Researcher: The target is nucleoside 2-deoxyribosyltransferase from Atopobiaceae, and the binder is a 72-residue minibinder.

Target sequence: MSETKPEDVFRGEQCFISGPVTGVENRNKPAFDAVKKWLLYEGAEVAYNPTEDINPDISWEEAMRTCIRVLAEYPFSVLVCLPGSLESSGSTLEQSIAEALDMKIVYLDQSAVDKLKAEVGV

Starting binder: SRMKIKDRVEDFFEISGLKNPKIMKEIKDAFDKNIFINVSGDDSITKEELIKFLKFRFRDSPEVQEALKKYQ

The predicted pose of the binder on its target:
């Protein structure tokens, strides 16, 4: 088994960032923001951060409709999953859609995200 | 602790007693299709991450869910 290098995964790809929002401090925005910056640094063509589009005043259903619409309308090639995504109702739905769309699914561990957040200065 | 994905999957088969070759192949193929990235940039996974992945991705497989009970 070879090691996976981020540049080899993300270069030229259109990435959708998925992860828990509800019940997480600051709606997990620091993690989403840090990962977006990192994906672009690694050469991603697009790195969609849904927390940039989601008004905290809208319902879960409205937020989910937006994410489903964006995920379906654009030719995303990679779903990038934050820690906690496997237990998140929104993210597991997005993962099921990504699987159906034959997207690549990448899981980031907490230590990787913590390092990225520290490097960004959050 | 982290362990190479290949080694942790084999450890799961050994501890759980899962022996069905079709299901074992499906599990191996699922890990080949998905990428796990940690701070080291290698292909390692923790026990907790493997459990969570199998709970979700094989939620419709009673044999895998039973194997998870033995592994946990």
């Amino acid at each position: 088994m070879s090691e996976t290098k981020p540049e080899d995964v993300f270069r030229g790809e259109q990435c959708f960032i998925s992860g828990p929002v509800t019940g997480v401090e600051n709606r997990n925005k620091p993690a989403f923001d840090a990962v977006k910056k990192w994906l672009l640094y690694e050469g991603a063509e697009v790195a969609y951060n849904p927390t940039e589009d989601i008004n905290p005043d809208i319902s879960w259903e409205e937020a989910m409709r937006t994410c489903i619409r964006v995920l379906a309308e654009y030719p995303f090639s990679v779903l990038v999953c934050l820690p906690g995504s496997l237990e998140s109702s929104g993210s597991t739905l997005e993962q099921s859609i990504a699987e159906a769309l034959d997207m690549k699914i990448v899981y980031l561990d907490q230590s990787a995200v913590d390092k990225l957040k520290a490097e960004v200065g959050v | 602790s982290r362990m190479k994905i290949k080694d942790r999957v084999e450890d799961f088969f050994e501890i759980s007693g899962l022996k069905n070759p079709k299901i074992m192949k499906e599990i191996k193929d699922a890990f080949d299709k998905n990428i796990f990235i940690n701070v080291s940039g290698d292909d390692s996974i923790t026990k907790e991450e493997l459990i969570k992945f199998l709970k979700f991705r094989f939620r419709d497989s009673p044999e895998v869910q039973e194997a998870l009970k033995k592994y946990q």

What does the site look like?

Modeller: Every structure and outcome here is a prediction from modelled complexes, not a measurement. The site centres on a target strand, Lys104 to Leu108, flanked by helices and loops. The binder pairs a strand with it through the backbones of Ile35 and Ile37, while a binder helix presents Lys52, Phe53, Phe56 and Arg57 alongside.

Researcher: What do F36W and R57M do together?

Modeller: Computed binding stays about level. Binder Trp36 rests against target Tyr107, as phenylalanine does. Met57 gives up arginine's hydrogen bond to that tyrosine and only grazes the target. The starting sequence remains the best design so far.

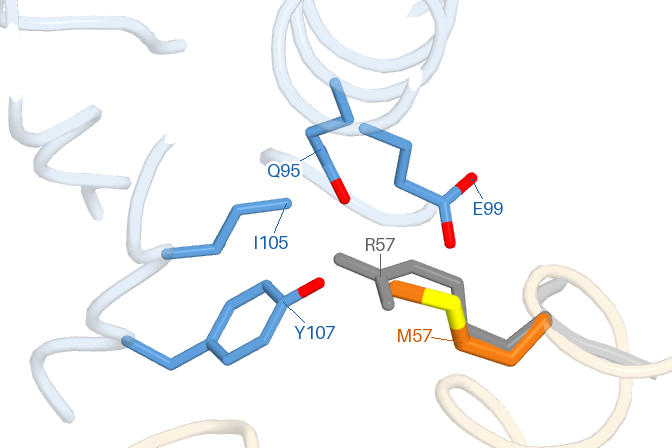
R57M near target Glu99, Ile105 and Tyr107, with the old side chain gray, the new one orange and target residues blue. Here and below, any dashes link polar atoms that lie close in one sampled model; the discussion ignores those that don't recur across predictions.

Researcher: And K6H, N38L and R57I?

Modeller: This variant ranks worse and has no reliable pose. Originally, binder Lys6 brushes target Met1, Asn38 lies against target Asp109, and Arg57 bonds to the tyrosine. Leucine and isoleucine may suit those polar partners poorly, but the effects cannot be separated.

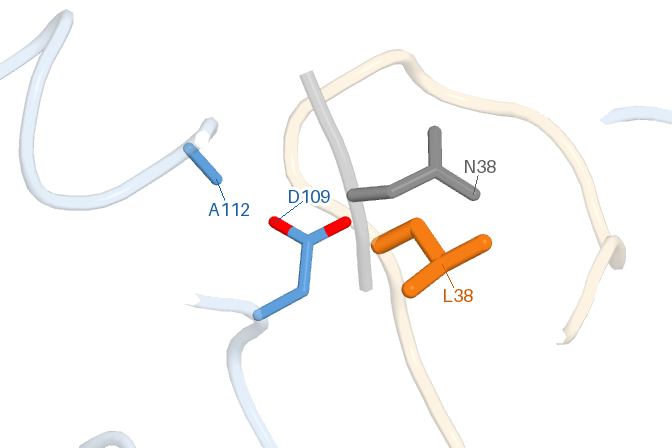
N38L beside target Asp109 and Ala112.

Researcher: What about E49L, F53T and F56Q in the contacting helix?

Modeller: The modelled interface deteriorates, leaving the placement uncertain. Replacing binder Glu49 removes a like charge near target Asp109, but the rings covering target Tyr107, Leu86, Thr92 and Gln95 go too. Lost packing may outweigh any electrostatic relief.

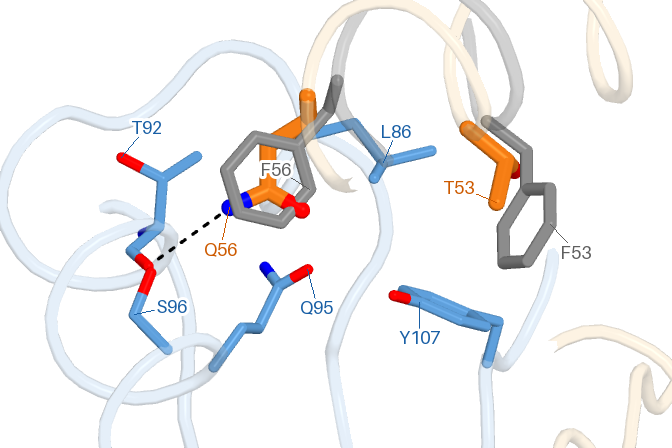
F56Q and F53T with target Leu86, Thr92, Gln95 and Tyr107.

Researcher: How do I37M, K52Y and F56T fare?

Modeller: Computed binding goes down, with no dependable pose. The variant alters binder Ile37, which nestles against target Phe10, Val106 and Leu108, and removes both Lys52's salt bridge to target Glu87 and the Phe56 ring. Any of these could matter.

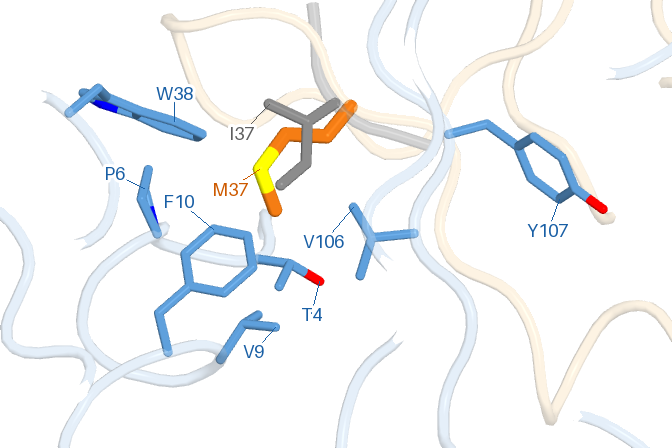
I37M among target Phe10, Trp38 and Val106.

Researcher: What happens with I35Y, V39E and R57M?

Modeller: The ranking hardly moves, so they are not kept. Binder Tyr35 preserves the strand pairing and contacts with target Val9, Lys104 and Val106, though not Thr4. Glu39 adds backbone hydrogen bonds to target Ser111 and Lys115, while Met57 trades the Tyr107 bond for contact with target Glu99. Gains and losses may cancel.

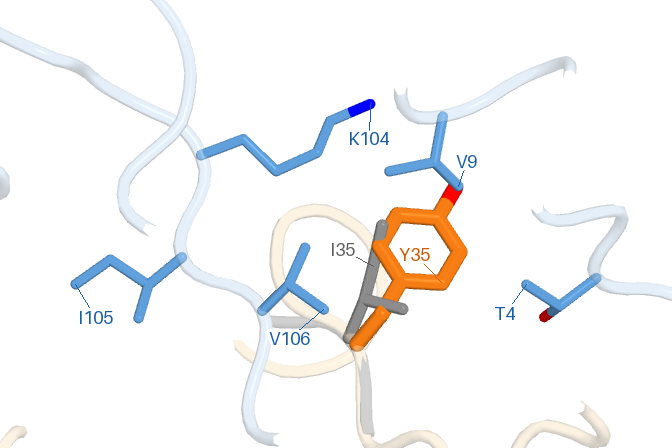
I35Y beside target Val9, Lys104 and Val106.

Researcher: And D43Y with R57I?

Modeller: The pair ranks worse. Binder Asp43, in a loop, only skims the target's N-terminus, and isoleucine cannot reproduce Arg57's hydrogen bond. Without a trustworthy pose, the cause stays open.

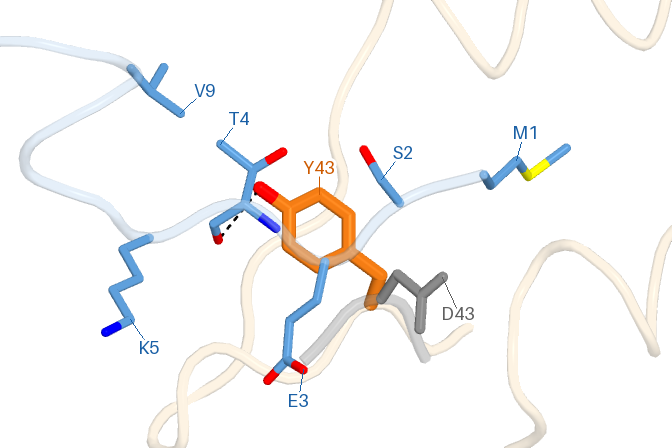
D43Y near target Met1, Ser2, Glu3 and Thr4.

Researcher: What does I37F do alone?

Modeller: Computed binding is essentially unchanged. Binder Phe37 keeps the strand bonds and hydrophobic partners, and also reaches target Pro6. The patch seems to accept a larger nonpolar group without rewarding it, and isoleucine stays.

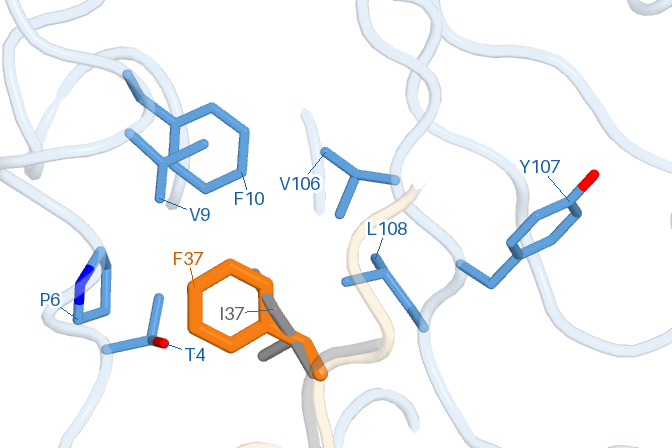
I37F among target Pro6, Phe10, Val106 and Leu108.

Researcher: How about F36W with R57L?

Modeller: The modelled interface deteriorates, and the binder cannot be placed reliably. Both original residues contact target Tyr107. Since Trp36 is tolerated alongside Met57, the difference points to leucine, whose branched side chain may fit less readily than flexible methionine.

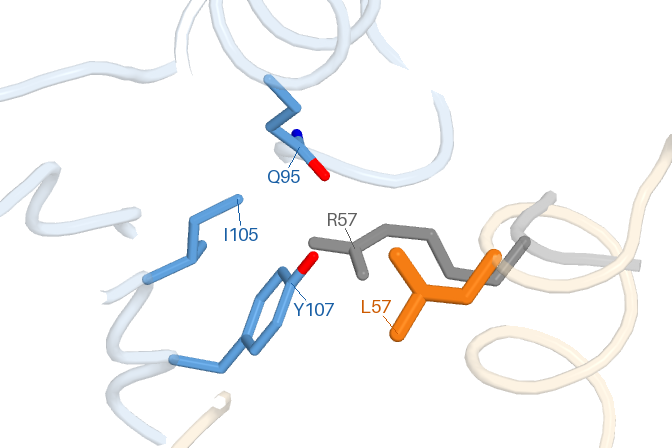
R57L beside target Gln95, Ile105 and Tyr107.

Researcher: And E49S, F53L and R57Y?

Modeller: Computed binding goes down sharply, with no credible pose. Binder Phe53 and Arg57 both engage target Tyr107, so replacing them together may unsettle the helix there. Removing Glu49's charge again fails to rescue the combination.

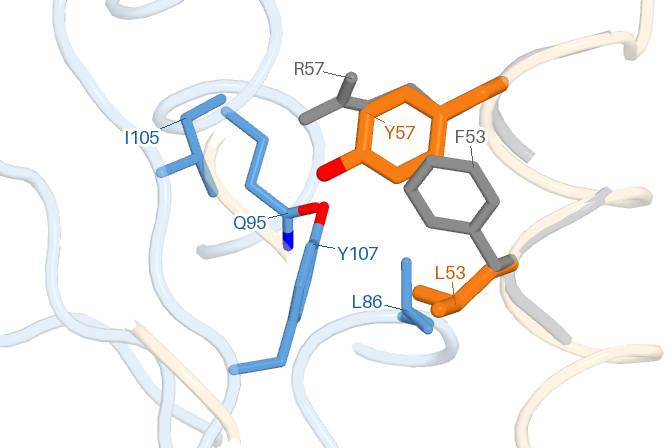
R57Y and F53L laid onto the earlier design's pose, near target Leu86, Ile105 and Tyr107.

Researcher: What comes of I35E?

Modeller: It ranks worse, and its placement is uncertain. Binder Ile35 lies against target Thr4, Val9, Lys104 and Val106. Tyrosine is tolerated here in combination, so the likely problem is burying a charge against the valines, even with a lysine nearby.

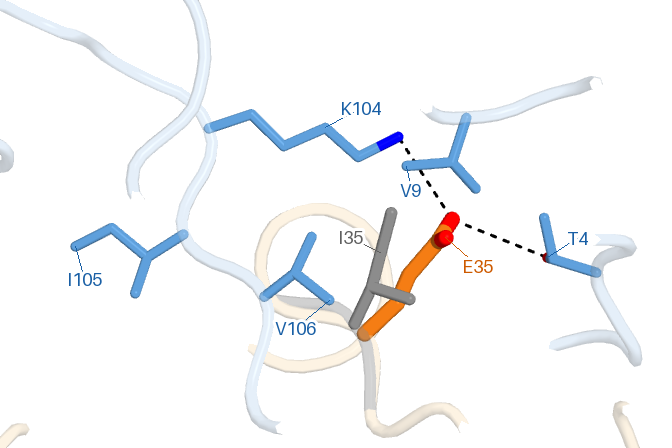
I35E among target Thr4, Val9, Lys104 and Val106.

Researcher: What about V39A?

Modeller: Computed binding goes up substantially, making this the best design so far. In the loop after the binder's strand, Ala39 still touches target Ser111 and gains a backbone hydrogen bond to it, while Asn38 eases off target Asp109. A smaller side chain may let the backbone settle more favorably. Glu39 also makes that bond in a neutral combination, so the bond alone may not explain the gain.

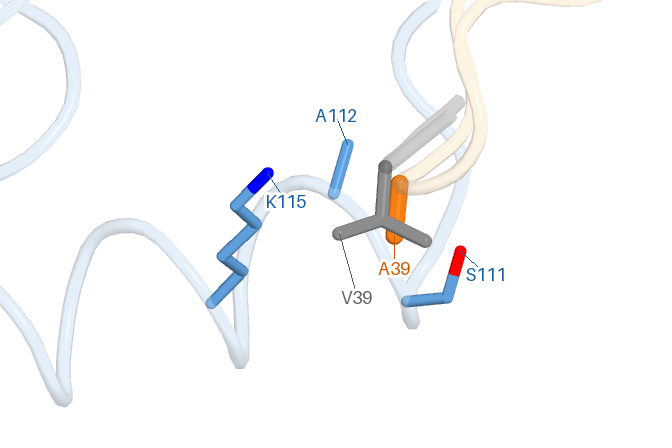
V39A beside target Ser111, Ala112 and Lys115.

Researcher: With Ala39 carried forward, what does S61N do?

Modeller: The ranking holds steady, and the substitution is left out. Neither residue at this binder loop position makes lasting contact with the target.

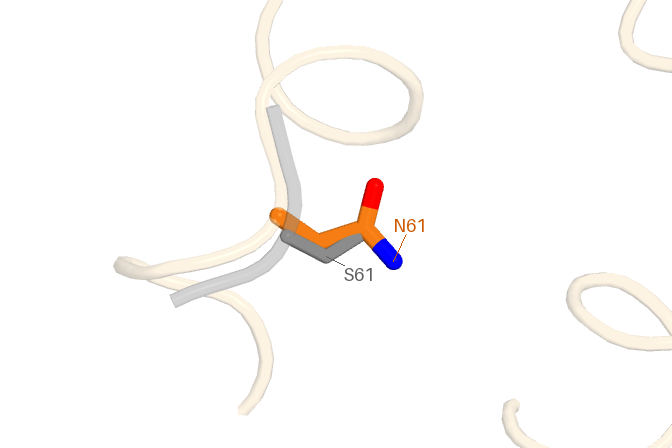
S61N, with no target residue close enough to draw.

Researcher: And N38W, F56Q and R57I?

Modeller: The modelled interface deteriorates badly, and no pose is convincing. In the best design so far, binder Asn38 is peripheral, Phe56 covers the target's Leu86 patch, and Arg57 both bonds to target Tyr107 and forms a salt bridge with Glu99. Losing those helix contacts is a plausible cause, though tryptophan's bulk could contribute.

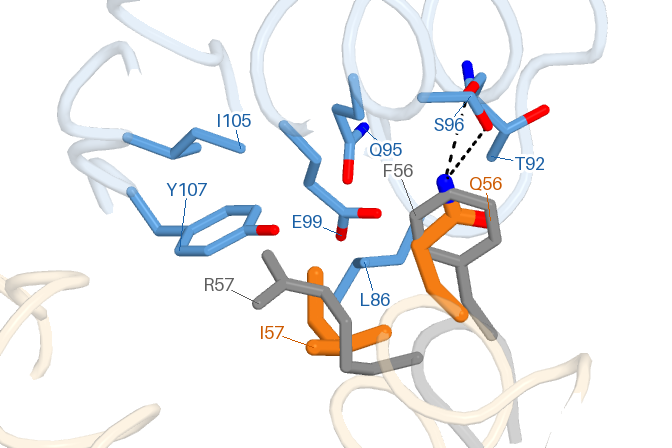
F56Q and R57I near target Leu86, Thr92, Glu99 and Tyr107.

Researcher: How does I37Q fare?

Modeller: Computed binding goes down. Binder Gln37 keeps the strand bonds and touches target Leu108 and Trp38, but loses Phe10 and Val106. Given that phenylalanine is tolerated, this suggests the position needs nonpolar packing as well as backbone pairing.

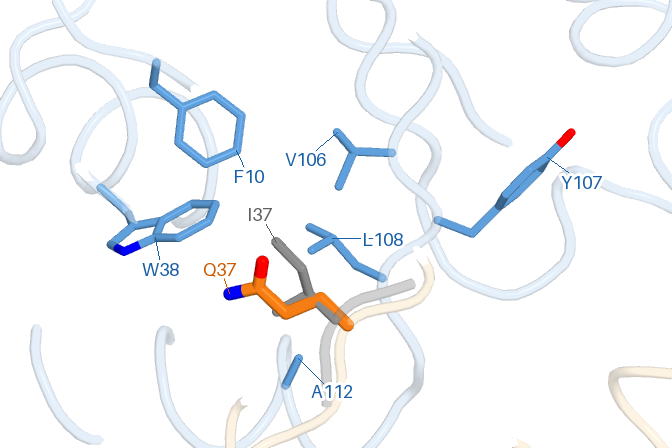
I37Q among target Phe10, Trp38, Val106 and Leu108.

Researcher: What happens with R57K, S61N and K69E?

Modeller: The variant ranks better, and all three carry forward. Binder Lys57 retains the Glu99 salt bridge and Tyr107 hydrogen bond and adds packing against that target tyrosine, although binder Lys33 loses a salt bridge to target Asp102. Asn61 and Glu69 make no persistent contact. Lysine is a plausible contributor, but its effect is not isolated.

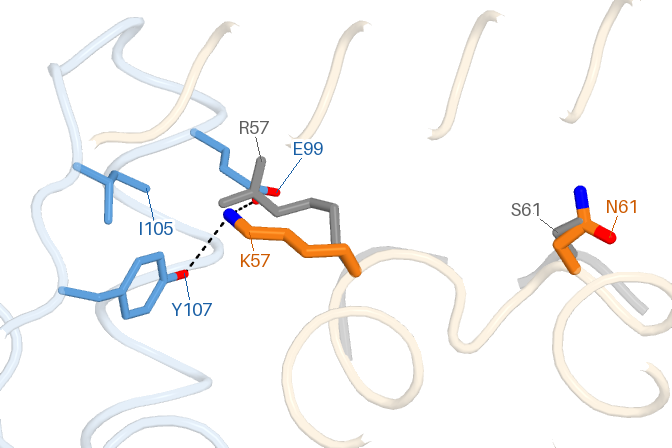
R57K and S61N with target Glu99, Ile105 and Tyr107.

Researcher: And E26K with D60N?

Modeller: The modelled interface improves, so this becomes the best design so far. Neither binder position steadily touches the target before or after, so their contacts don't explain it. Elsewhere, binder Lys33 regains its salt bridge with target Asp102 and bonds to the backbones of Asp102 and Ile105. A more positive binder might suit this acidic site.

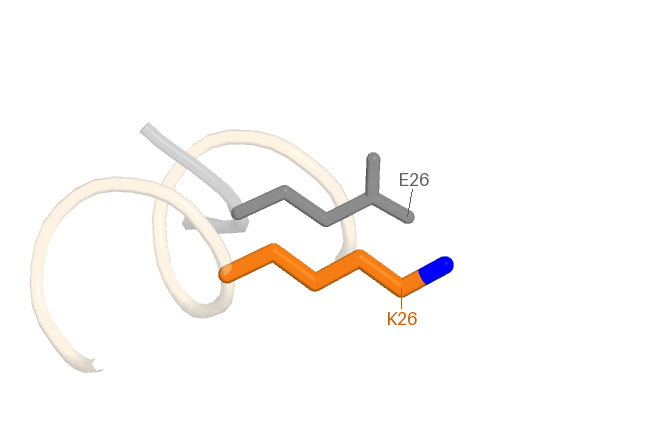
E26K, with no target residue within drawing range.

Researcher: What do N34F, F56Y and R59N do?

Modeller: They rank far worse. Binder Phe34 extends from target Tyr107 to Glu99 and Ile105, and Tyr56 keeps phenylalanine's partners, but Asn59 loses arginine's hydrogen bond to target Ser96. Hydrogen bonds from binder Lys33 to target Asp102 and binder Asp43 to target Thr4 also vanish. Extra packing apparently cannot offset the polar losses, though no single substitution can be blamed.

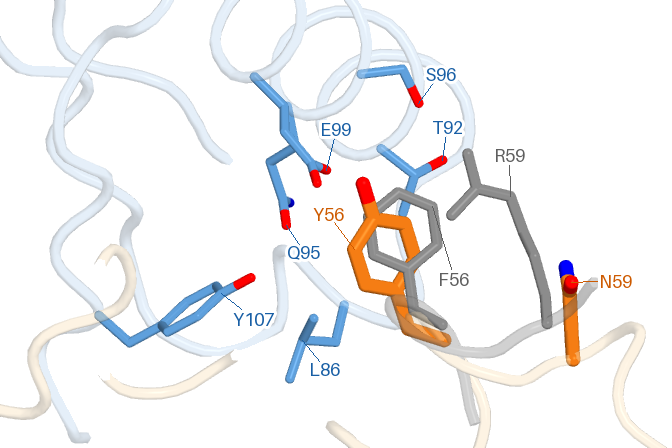
F56Y and R59N near target Leu86, Thr92, Gln95 and Ser96.

Researcher: What about K57M?

Modeller: Computed binding goes down steeply. Binder Lys57 now only brushes target Glu99, Ile105 and Tyr107, whereas Met57 rests on Glu99. Binder Lys33 loses its hydrogen bonds and Asn34 leaves target Tyr107, despite new links from binder Asn34 to Ile105 and Arg59 to Glu99. Methionine is tolerated in earlier combinations, so the value of a positive charge here probably depends on its surroundings.

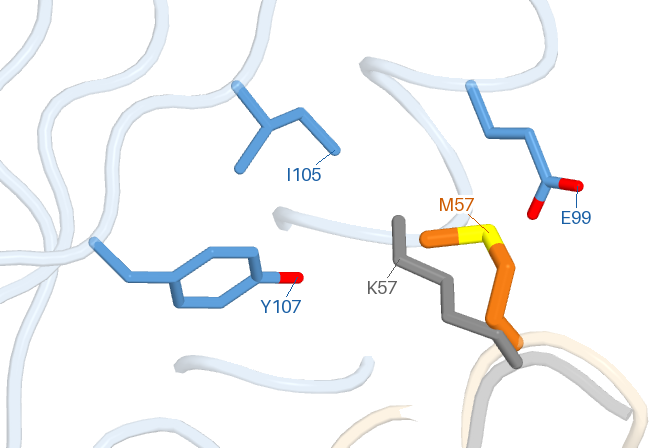
K57M beside target Glu99, Ile105 and Tyr107.

Researcher: Which design is best overall?

Modeller: The one carrying E26K, V39A, R57K, D60N, S61N and K69E. It ranks far better than the start, with a confidently predicted interface.

Final binder: SRMKIKDRVEDFFEISGLKNPKIMKKIKDAFDKNIFINASGDDSITKEELIKFLKFKFRNNPEVQEALEKYQ

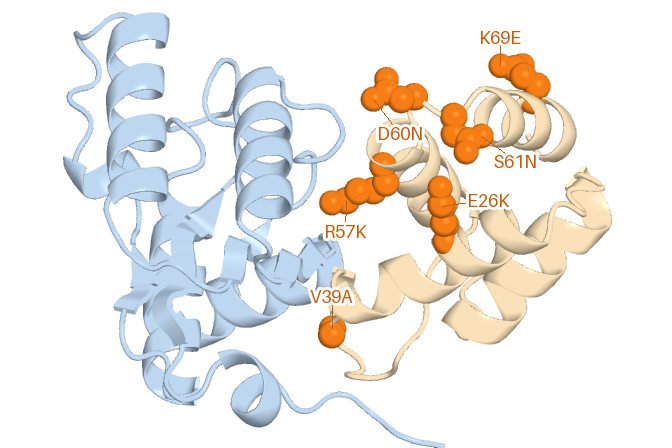
The final complex, with the target pale blue, the binder pale orange and side chains that differ from the start as orange spheres.

Researcher: So what does this target want from a binder?

Modeller: The predictions favor a strand paired with target Ile105, Tyr107 and Asp109, with hydrophobic side chains at binder positions 35 and 37, followed by a small Ala39 against target Ser111. The best model keeps binder Phe36 and Phe53 around target Tyr107 and Phe56 on the Leu86 patch, although these rings are never changed alone. Around that core it places positive binder residues: Arg2 by target Asp109, Lys33 by Asp102, Lys52 by Glu87, Lys57 near Glu99 and Arg59 by Ser96.

The predictions disfavor glutamate at 35, glutamine at 37 and, in the final setting, methionine at 57. Combinations that strip the helix of its rings also rank worse, and larger aromatics along the strand bring no computed gain.